An exposed β-strand edge poses a double chemical problem: its backbone needs hydrogen-bond partners in the correct register, and the side chains around it need a complementary surface. On this target, a thioesterase domain-containing protein, that edge lay among aromatic rings and beside a polar, charged loop.

Target sequence: MSEKLKDFHVVEEMPVRWGDMDARGHVNNTIYYRYFESSRIALFRLLKIYEEPTTVRIGPILSFQSCYYKAPLTYPDTIYIGAKIVNIEESKIIIKHSIMSKKLNRKAAEGEAHMVWYDYEHQKKAIIPDDLKQEILKLMV

Starting 82-residue minibinder: GKIEVEDLIEEYKLEKPESAKLKGEKGGDYFFILRYPGKRAIAIWVERKAENRYQVNIAIGNAPILDELFLAVPESLYKEKN

Folding the sequences together gives this model.
């Protein structure tokens, strides 16, 4: 399972929780984005982003995300969520996600997230800091 | 500003749908359903995070999978635009 995600920069392992499911007995569609987020936070911690999440004045915000739903997830299960940066621009990075289900032994979803650097104080787009840009480029090699 | 589905299709390079329908608008959020040949669909939920800032969330899949996953969308999150 984790071998199929070896090309990802981080892989998070977590259980599907009973409470993640809706009345139809499958993980609610919005919860898939929370799974993506968990892997994205792990990636950001690797890059030392969000070490102080409540005090950041300039940092990444989510402007766009997509999820291609390939299979419903159900409790109980163990899932593996990958995140990798596939593109970097002046103010934006693009992250690809994948969710593998241990129970189904297959990919359950694919995703994409666009993270834009934002200045919360002045409410405008910001440029990715140069030292962070270099760390991201190193990770992408 | 007002969000138009055509602008989202262009910006995110989505395939031109057979139909696009605004399913709901509440508190500055928008919910669109795009339908394609076969049983393919895209659901777009646009969340207003600030006066001039939006988060776009796109769900892609075939109709059986999307129907199974999306039946729990509350009616309070949409209004139909004809």
């Amino acid at each position: 399972m984790s071998e199929k995600l070896k090309d990802f920069h981080v892989v998070e392992e977590m259980p599907v929780r009973w409470g993640d499911m809706d009345a139809r007995g499958h993980v609610n569609n919005t919860i898939y984005y929370r799974y993506f987020e968990s892997s994205r936070i792990a990636l950001f911690r690797l890059l030392k982003i969000y070490e102080e999440p409540t005090t950041v004045r300039i940092g990444p915000i989510l402007s766009f995300q997509s999820c291609y739903y390939k299979a419903p997830l159900t409790y109980p299960d163990t899932i593996y969520i990958g995140a990798k940066i596939v593109n970097i621009e002046e103010s934006k990075i693009i992250i690809k996600h994948s969710i593998m289900s241990k129970k189904l032994n297959r990919k359950a979803a694919e995703g994409e997230a666009h993270m834009v650097w934002y200045d919360y104080e002045h409410q405008k787009k910001a440029i990715i800091p140069d030292d962070l840009k270099q760390e991201i480029l190193k990770l992408m090699v | 500003g007002k969000i138009e589905v055509e602008d989202l299709i262009e910006e995110y390079k989505l395939e031109k749908p057979e139909s696009a329908k605004l399913k709901g608008e509440k508190g500055g959020d928008y919910f669109f359903i795009l339908r394609y040949p076969g049983k393919r669909a895209i659901a777009i939920w646009v969340e207003r995070k600030a006066e001039n800032r939006y988060q776009v969330n796109i769900a892609i899949g075939n109709a059986p999978i999307l129907d199974e996953l999306f039946l729990a969308v509350p009616e309070s999150l949409y209004k139909e635009k004809n």

All structures and binding outcomes here were predicted by computer, and none was measured. Each step altered the reference, meaning the best design so far. Residues belong to the binder unless marked as the target's.

At the start, V56, I58 and I60 in the binder's fourth strand paired with the backbone of target S63, Q65, C67 and Y69. The binder's second helix lay against target H26, Y69 and K70.

## Step 1: positions 73 and 81

V73->L and K81->R changed loop residues that had no steady target contact. The pair was a predicted gain for binding and was carried forward. Neither new residue made a steady contact, so the interface offered no explanation, and neither could be credited alone.

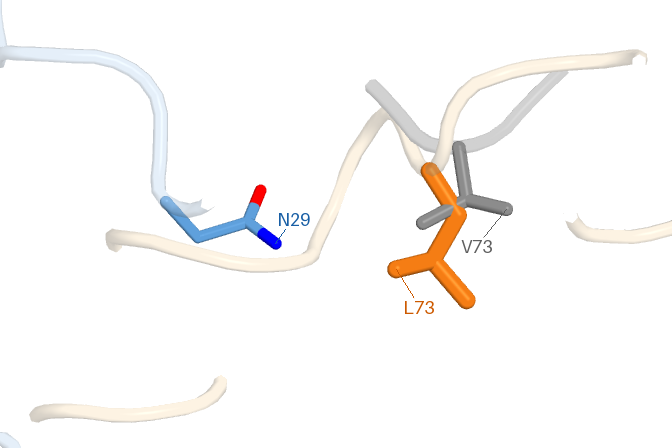
V73->L near target N29, with the old side chain gray, the new one orange and the target's residues blue. These views use one predicted model apiece and draw its polar contacts as dashes; the text counts only contacts that most of the models share.

## Step 2: positions 60 and 74

I60->L changed the strand residue resting on target Y68, and P74->T a loop residue outside the interface. Predicted binding was essentially unaffected, and the reference stood. L60 kept the same pairing and packing, suggesting that leucine could fill isoleucine's role, although F70 lost contact with target N29.

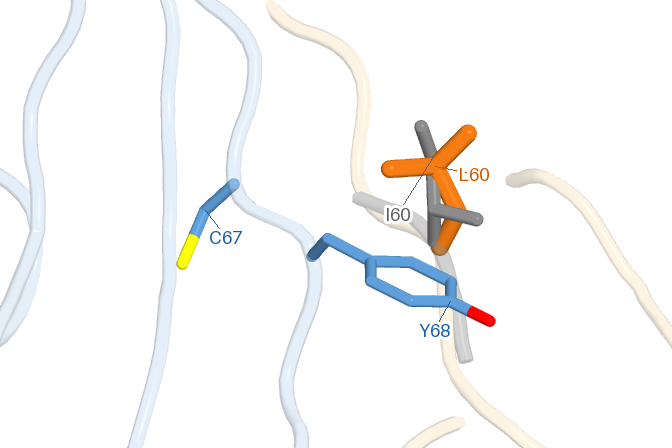
I60->L beside target C67 and Y68.

## Step 3: position 58

I58->M changed a central strand residue that lay against target F64 and S66, its backbone hydrogen-bonded to target Y33, Q65 and C67. With this substitution, the binder was expected to bind better, and it became the reference. The partners stayed the same, so the flexible, unbranched methionine may simply have fitted among them more comfortably.

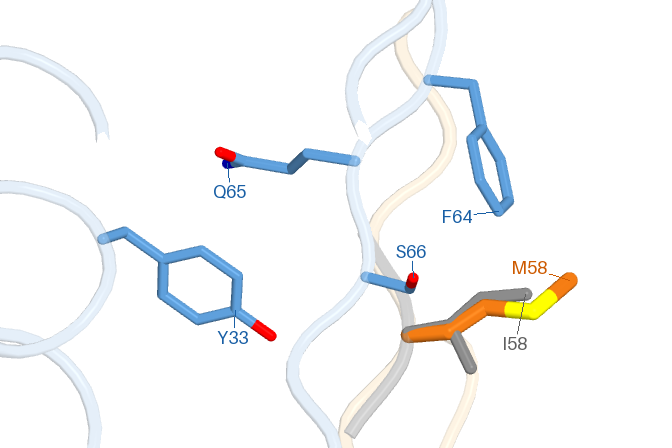
I58->M among target Y33, F64, Q65 and S66.

## Step 4: positions 66 and 80

L66->R replaced a helix residue touching target Y69, and E80->D shortened a loop residue with no steady partner. Against the reference, the variant lost heavily on predicted affinity and was dropped. It could not be placed reliably on the target, possibly because a charge had entered a hydrophobic contact, though D80 may have contributed.

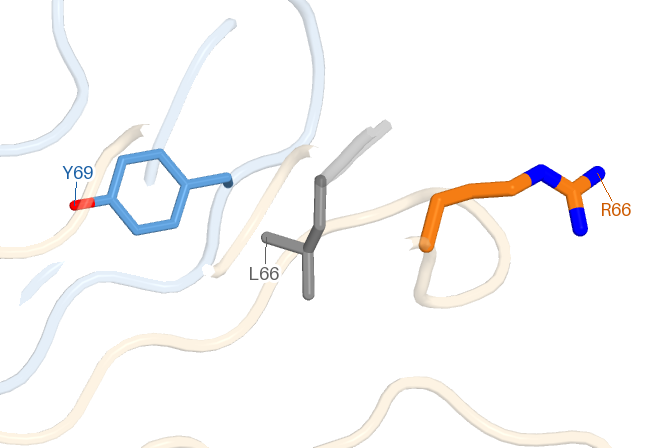
L66->R near target Y69, with the variant laid onto the reference pose.

## Step 5: positions 58 and 59

M58->Y and A59->F put rings on the strand, where methionine had touched target F64 and S66, and alanine target Y69. The pair was a large predicted loss for binding and was discarded. Y58 kept methionine's partners and F59 added target N29, T30 and Y33, while R53 lost target Y118. The added bulk may have strained the fit despite the extra contacts.

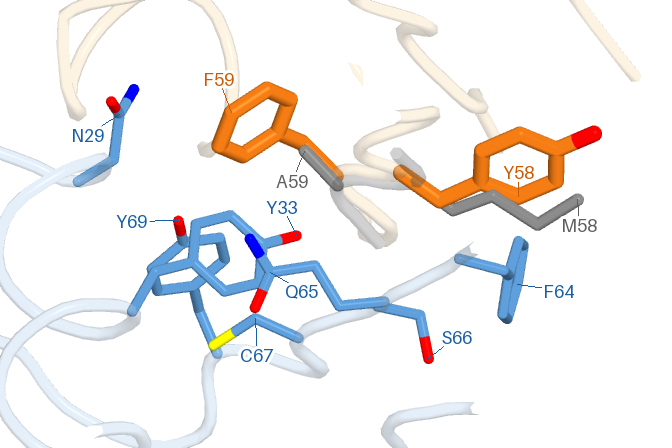
M58->Y and A59->F among target N29, Y33, F64, S66 and Y69.

## Step 6: positions 58 and 80

M58->W enlarged the side chain facing target F64 and S66, while E80->L removed a loop charge outside the interface. Predicted binding suffered severely, and neither was kept. No dependable bound arrangement emerged. Tryptophan was plausibly too large, although its effect was not isolated.

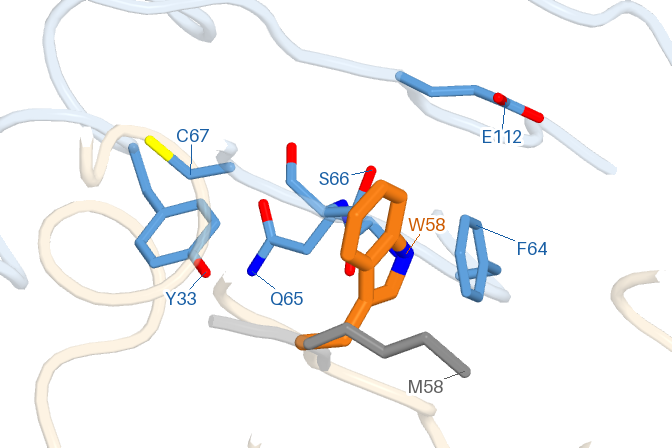
M58->W near target Y33, F64, S66 and E112, overlaid on the reference pose.

## Step 7: positions 56 and 70

V56->W replaced a strand residue lying against target F64, and F70->H a loop residue then lacking a steady contact. With both made, the binder was expected to bind worse, so the reference stood. W56 still touched target F64 and paired with target S63 and Q65, and H70 found no partner. The contacts left the loss unexplained.

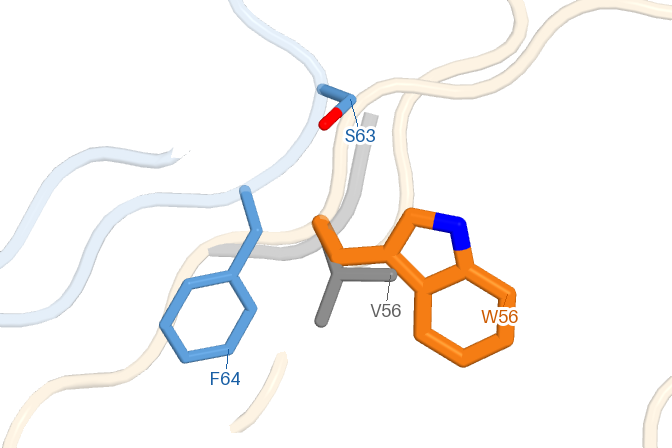
V56->W beside target S63 and F64.

## Step 8: positions 54 and 80

Y54->E changed a strand residue that only grazed target S63, and E80->A a loop residue off the interface. The variant fell far behind the reference on predicted affinity and was set aside. Its placement on the target was uncertain. Y54 may have supported the binder's own fold, but every variant altering E80 had also fared badly, so either change could have been responsible.

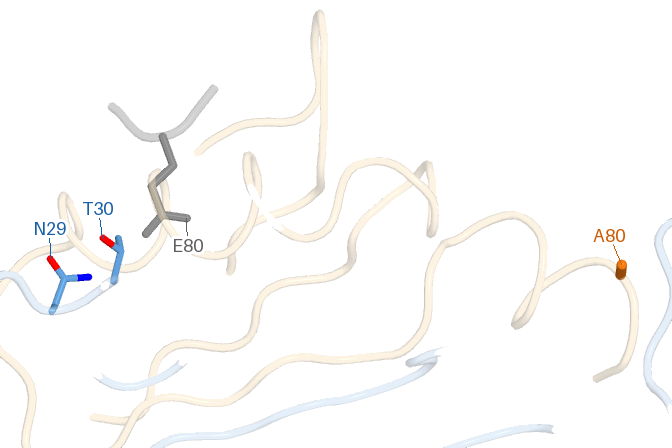
E80->A with target N29 and T30, superimposed on the reference pose.

## Step 9: positions 58 and 73

M58->I and L73->V restored starting residues, the first against target F64 and S66, the second in a loop without steady contacts. This was a large loss for computed binding, so M58 and L73 stayed. I58 held the same partners, and L71 gained contact with target R24. The result agreed with steps 1 and 3 and suggested that R81 alone could not sustain their gains.

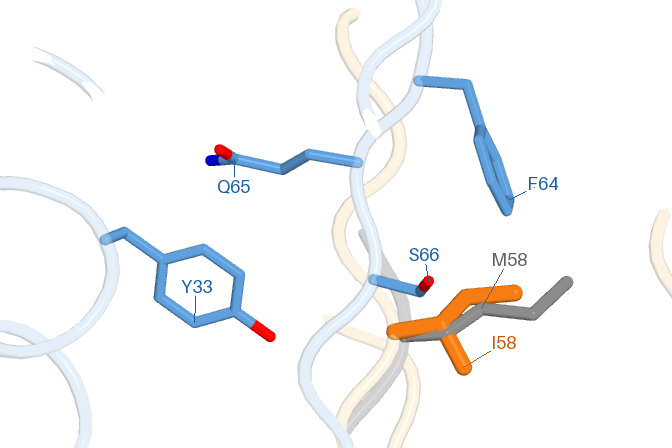
M58->I among target Y33, F64, Q65 and S66.

## Step 10: positions 56 and 68

V56->S altered a strand contact with target F64, and E68->S a helix residue that touched and hydrogen-bonded to target H26. Modelled binding suffered, and the pair was dropped. S56 kept its backbone pairing but lost target F64, while S68 left target H26 and merely brushed target R24. Serine was probably too small to preserve either contact.

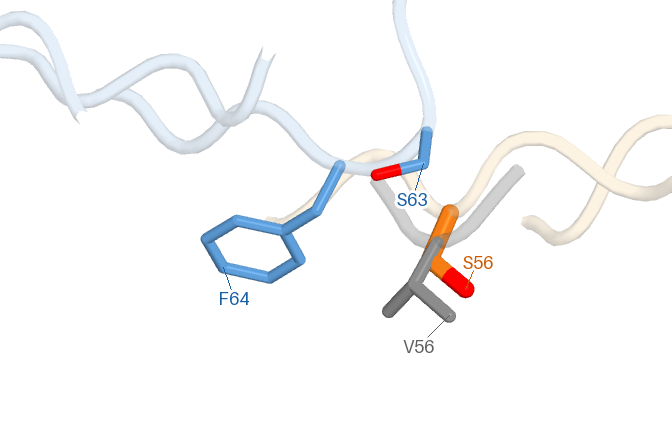
V56->S beside target S63 and F64.

## Step 11: position 66

L66->Y put a ring where the helix leucine met target Y69. The binder was expected to bind about equally well, and leucine stayed. Y66 kept that contact, reached target A71 and P72, and hydrogen-bonded to the backbone of target A71. N62 also met target Y68, and L69 target R24. The cost of burying a larger, more polar group may have offset these additions.

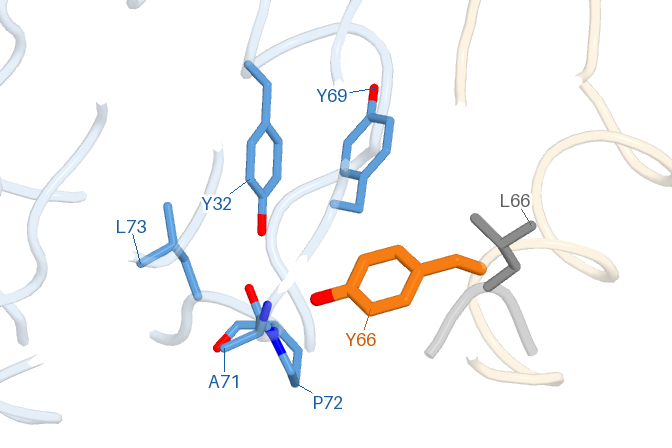
L66->Y among target Y32, Y69, A71, P72 and L73.

## Step 12: positions 23 and 65

K23->I changed a first-strand residue with no steady target contact, and I65->L a helix residue against target Y69 and K70. The variant won on predicted affinity and became the reference. L65 kept both partners, and I23 gained none. Leucine's greater helix preference or isoleucine's liking for strands could have helped, but the two were not separated.

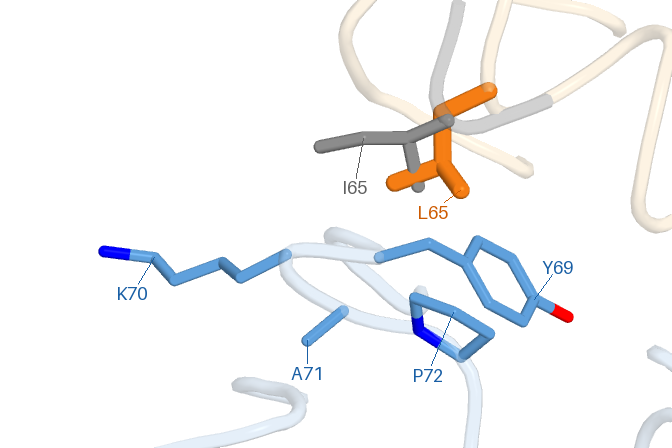
I65->L beside target Y69, K70, A71 and P72.

## Step 13: position 55

Q55->H replaced a strand residue resting on target L62. It was a predicted loss for binding and was not kept. H55 touched target L62, S63 and Q65, and L71 gained packing against target R24, but N57 no longer nestled against target Q65. The rigid ring may have disturbed its neighbour's more useful contact.

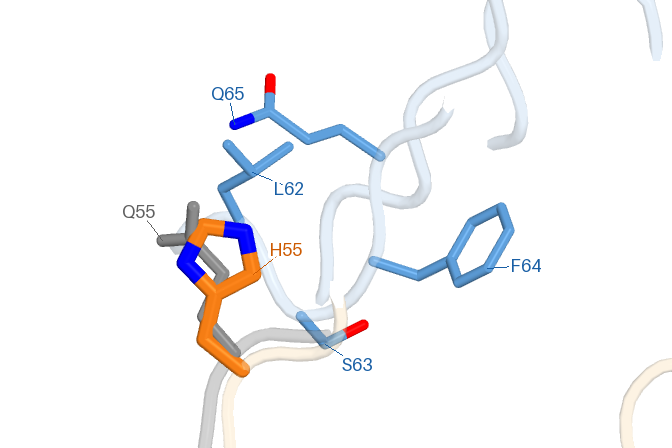
Q55->H beside target L62, S63, F64 and Q65.

## Step 14: positions 58 and 68

M58->Q put an amide against target F64 and S66. E68->K reversed the charge of a residue that touched target H26 and shared a backbone hydrogen bond with target R24. Predicted binding suffered greatly, and the reference stood. No trustworthy complex was obtained. Burial of the amide and repulsion between lysine and target R24 were both plausible causes.

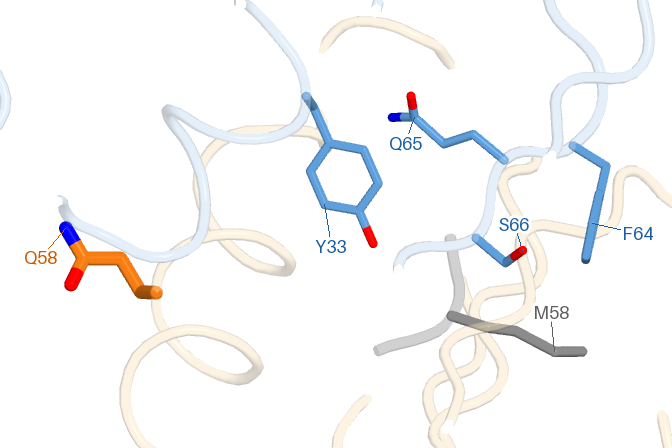
M58->Q near target Y33, F64, Q65 and S66, overlaid on the reference pose.

## Step 15: positions 69 and 70

L69->V shortened a helix residue touching target Y69 and P72, and F70->R replaced the loop ring then against target N29. With these changes, the binder was expected to bind worse, and both were dropped. V69 touched target N29 instead of leucine's partners, and R70 had no steady contact. Lost hydrophobic cover probably contributed.

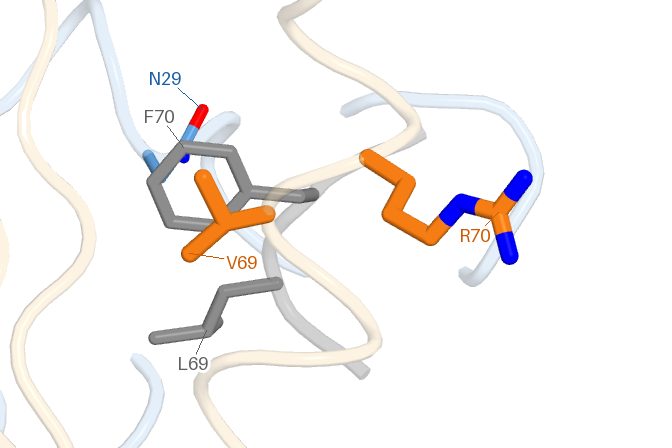
L69->V and F70->R near target N29, with the old binder laid onto the new pose.

## Step 16: positions 66 and 68

L66->I and E68->D made conservative changes to helix residues, the first contacting target Y69 and the second target R24 and H26. Against the reference, the variant lost badly on computed affinity and was discarded. Both residues now only skimmed their partners, and D67, L69 and F70 lost target R24, P72 and N29, respectively. Isoleucine and aspartate favor helices less than the residues they replaced, so the whole segment may have loosened.

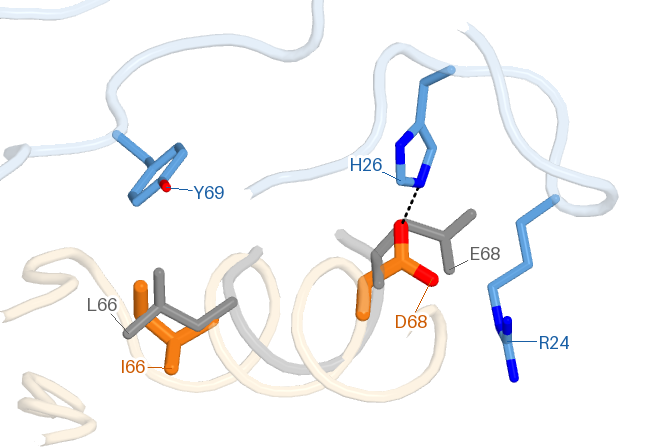
L66->I and E68->D beside target R24, H26 and Y69.

## Step 17: position 60

I60->V removed one carbon from the strand side chain against target Y68. This was a large predicted loss for binding, and isoleucine stayed. V60 retained the same pairing and packing partners, so the contacts did not explain it. Since leucine had been tolerated, side-chain volume probably mattered more than branching.

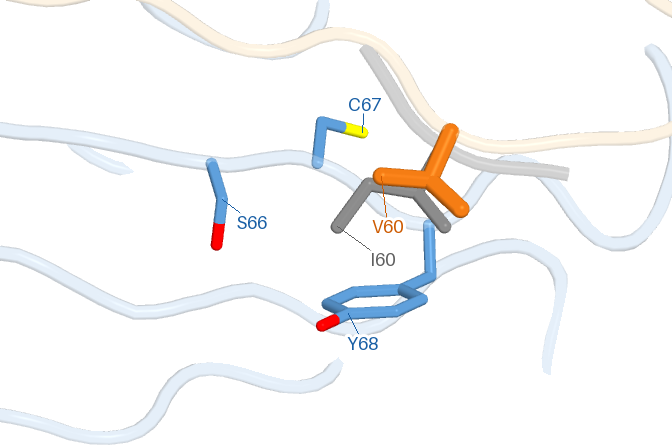
I60->V beside target S66, C67 and Y68.

## Step 18: positions 65 and 71

L65->A trimmed a helix contact with target Y69 and K70. L71->A trimmed a loop residue that touched target D22 and shared a backbone hydrogen bond with target R24. Modelled binding suffered, and both leucines stayed. Neither alanine held a steady contact, L66 and L69 lost target Y69, and E68 lost target H26. One or both leucines probably helped seat the helix.

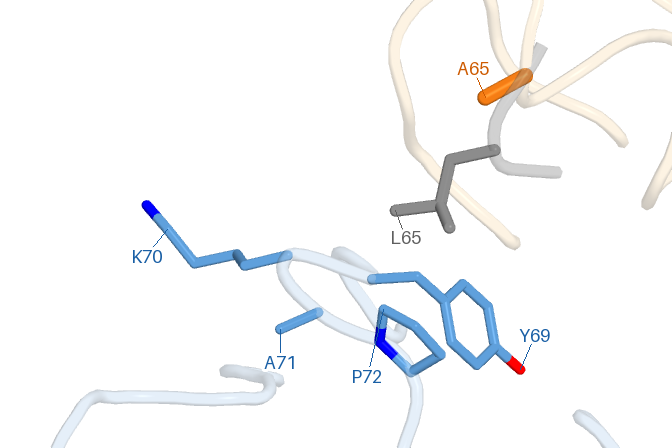
L65->A beside target Y69, K70, A71 and P72.

## Step 19: positions 58 and 70

M58->N and F70->N put small amides where methionine had met target F64 and S66, and phenylalanine target N29. The resulting binder was expected to bind far worse and was not kept. Its bound position could not be established. As with glutamine, polarity at position 58 was a likely cause, though not an isolated one.

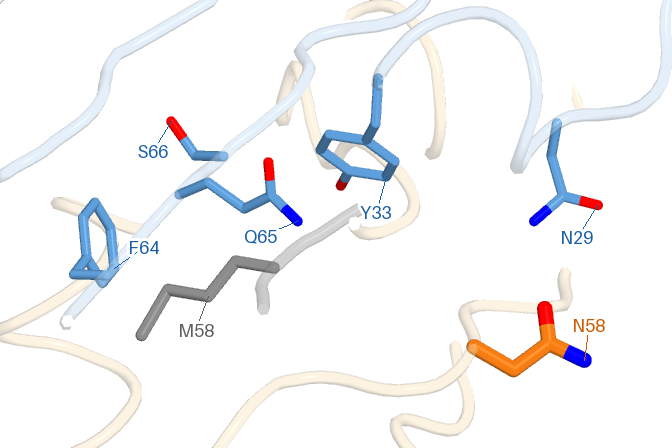
M58->N near target N29, Y33, F64, Q65 and S66, superimposed on the reference pose.

## The resulting design

The best design came from step 12 and carried K23->I, I58->M, I65->L, V73->L and K81->R. It was predicted to bind far better than the start, with a confidently modelled interface.

Final sequence: GKIEVEDLIEEYKLEKPESAKLIGEKGGDYFFILRYPGKRAIAIWVERKAENRYQVNMAIGNAPLLDELFLALPESLYKERN

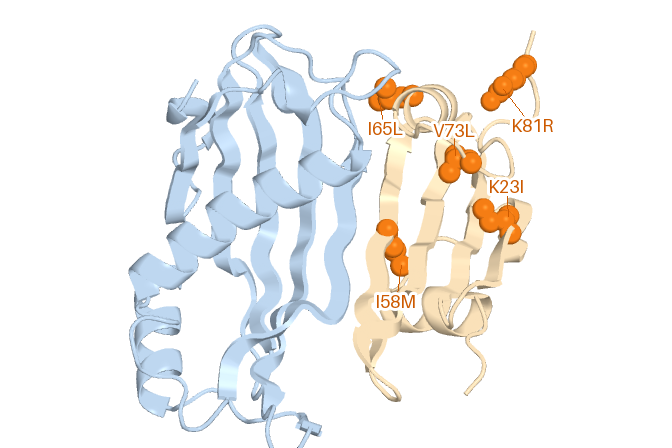
The final complex, with the target pale blue, the binder pale orange and side chains that differ from the start as orange spheres.

## What the target wants

The predictions favored a strand paired to the target's edge through positions 56, 58 and 60, with closely fitted hydrophobic side chains. Methionine at 58, against target F64 and S66, was the only gain traced to a single substitution. Position 60 accepted isoleucine or leucine against target Y68, while valine at 56 and glutamine at 55 remained the best options tried.

Beside the strand, the predictions favored leucines at 65, 66 and 69 around target Y69, with tyrosine tolerated at 66. They also favored keeping E68 by target R24 and H26, F70 by target N29 and L71 by target D22, though that evidence came from paired substitutions.

The predictions argued against valine at 60, histidine at 55 and, less directly, aromatic or amide side chains at 58 and shorter ones along the helix face. Y54 and E80 warranted caution despite their scant target contact. Added contacts alone were a poor guide, since in every predicted gain the substituted residues acquired no new partners.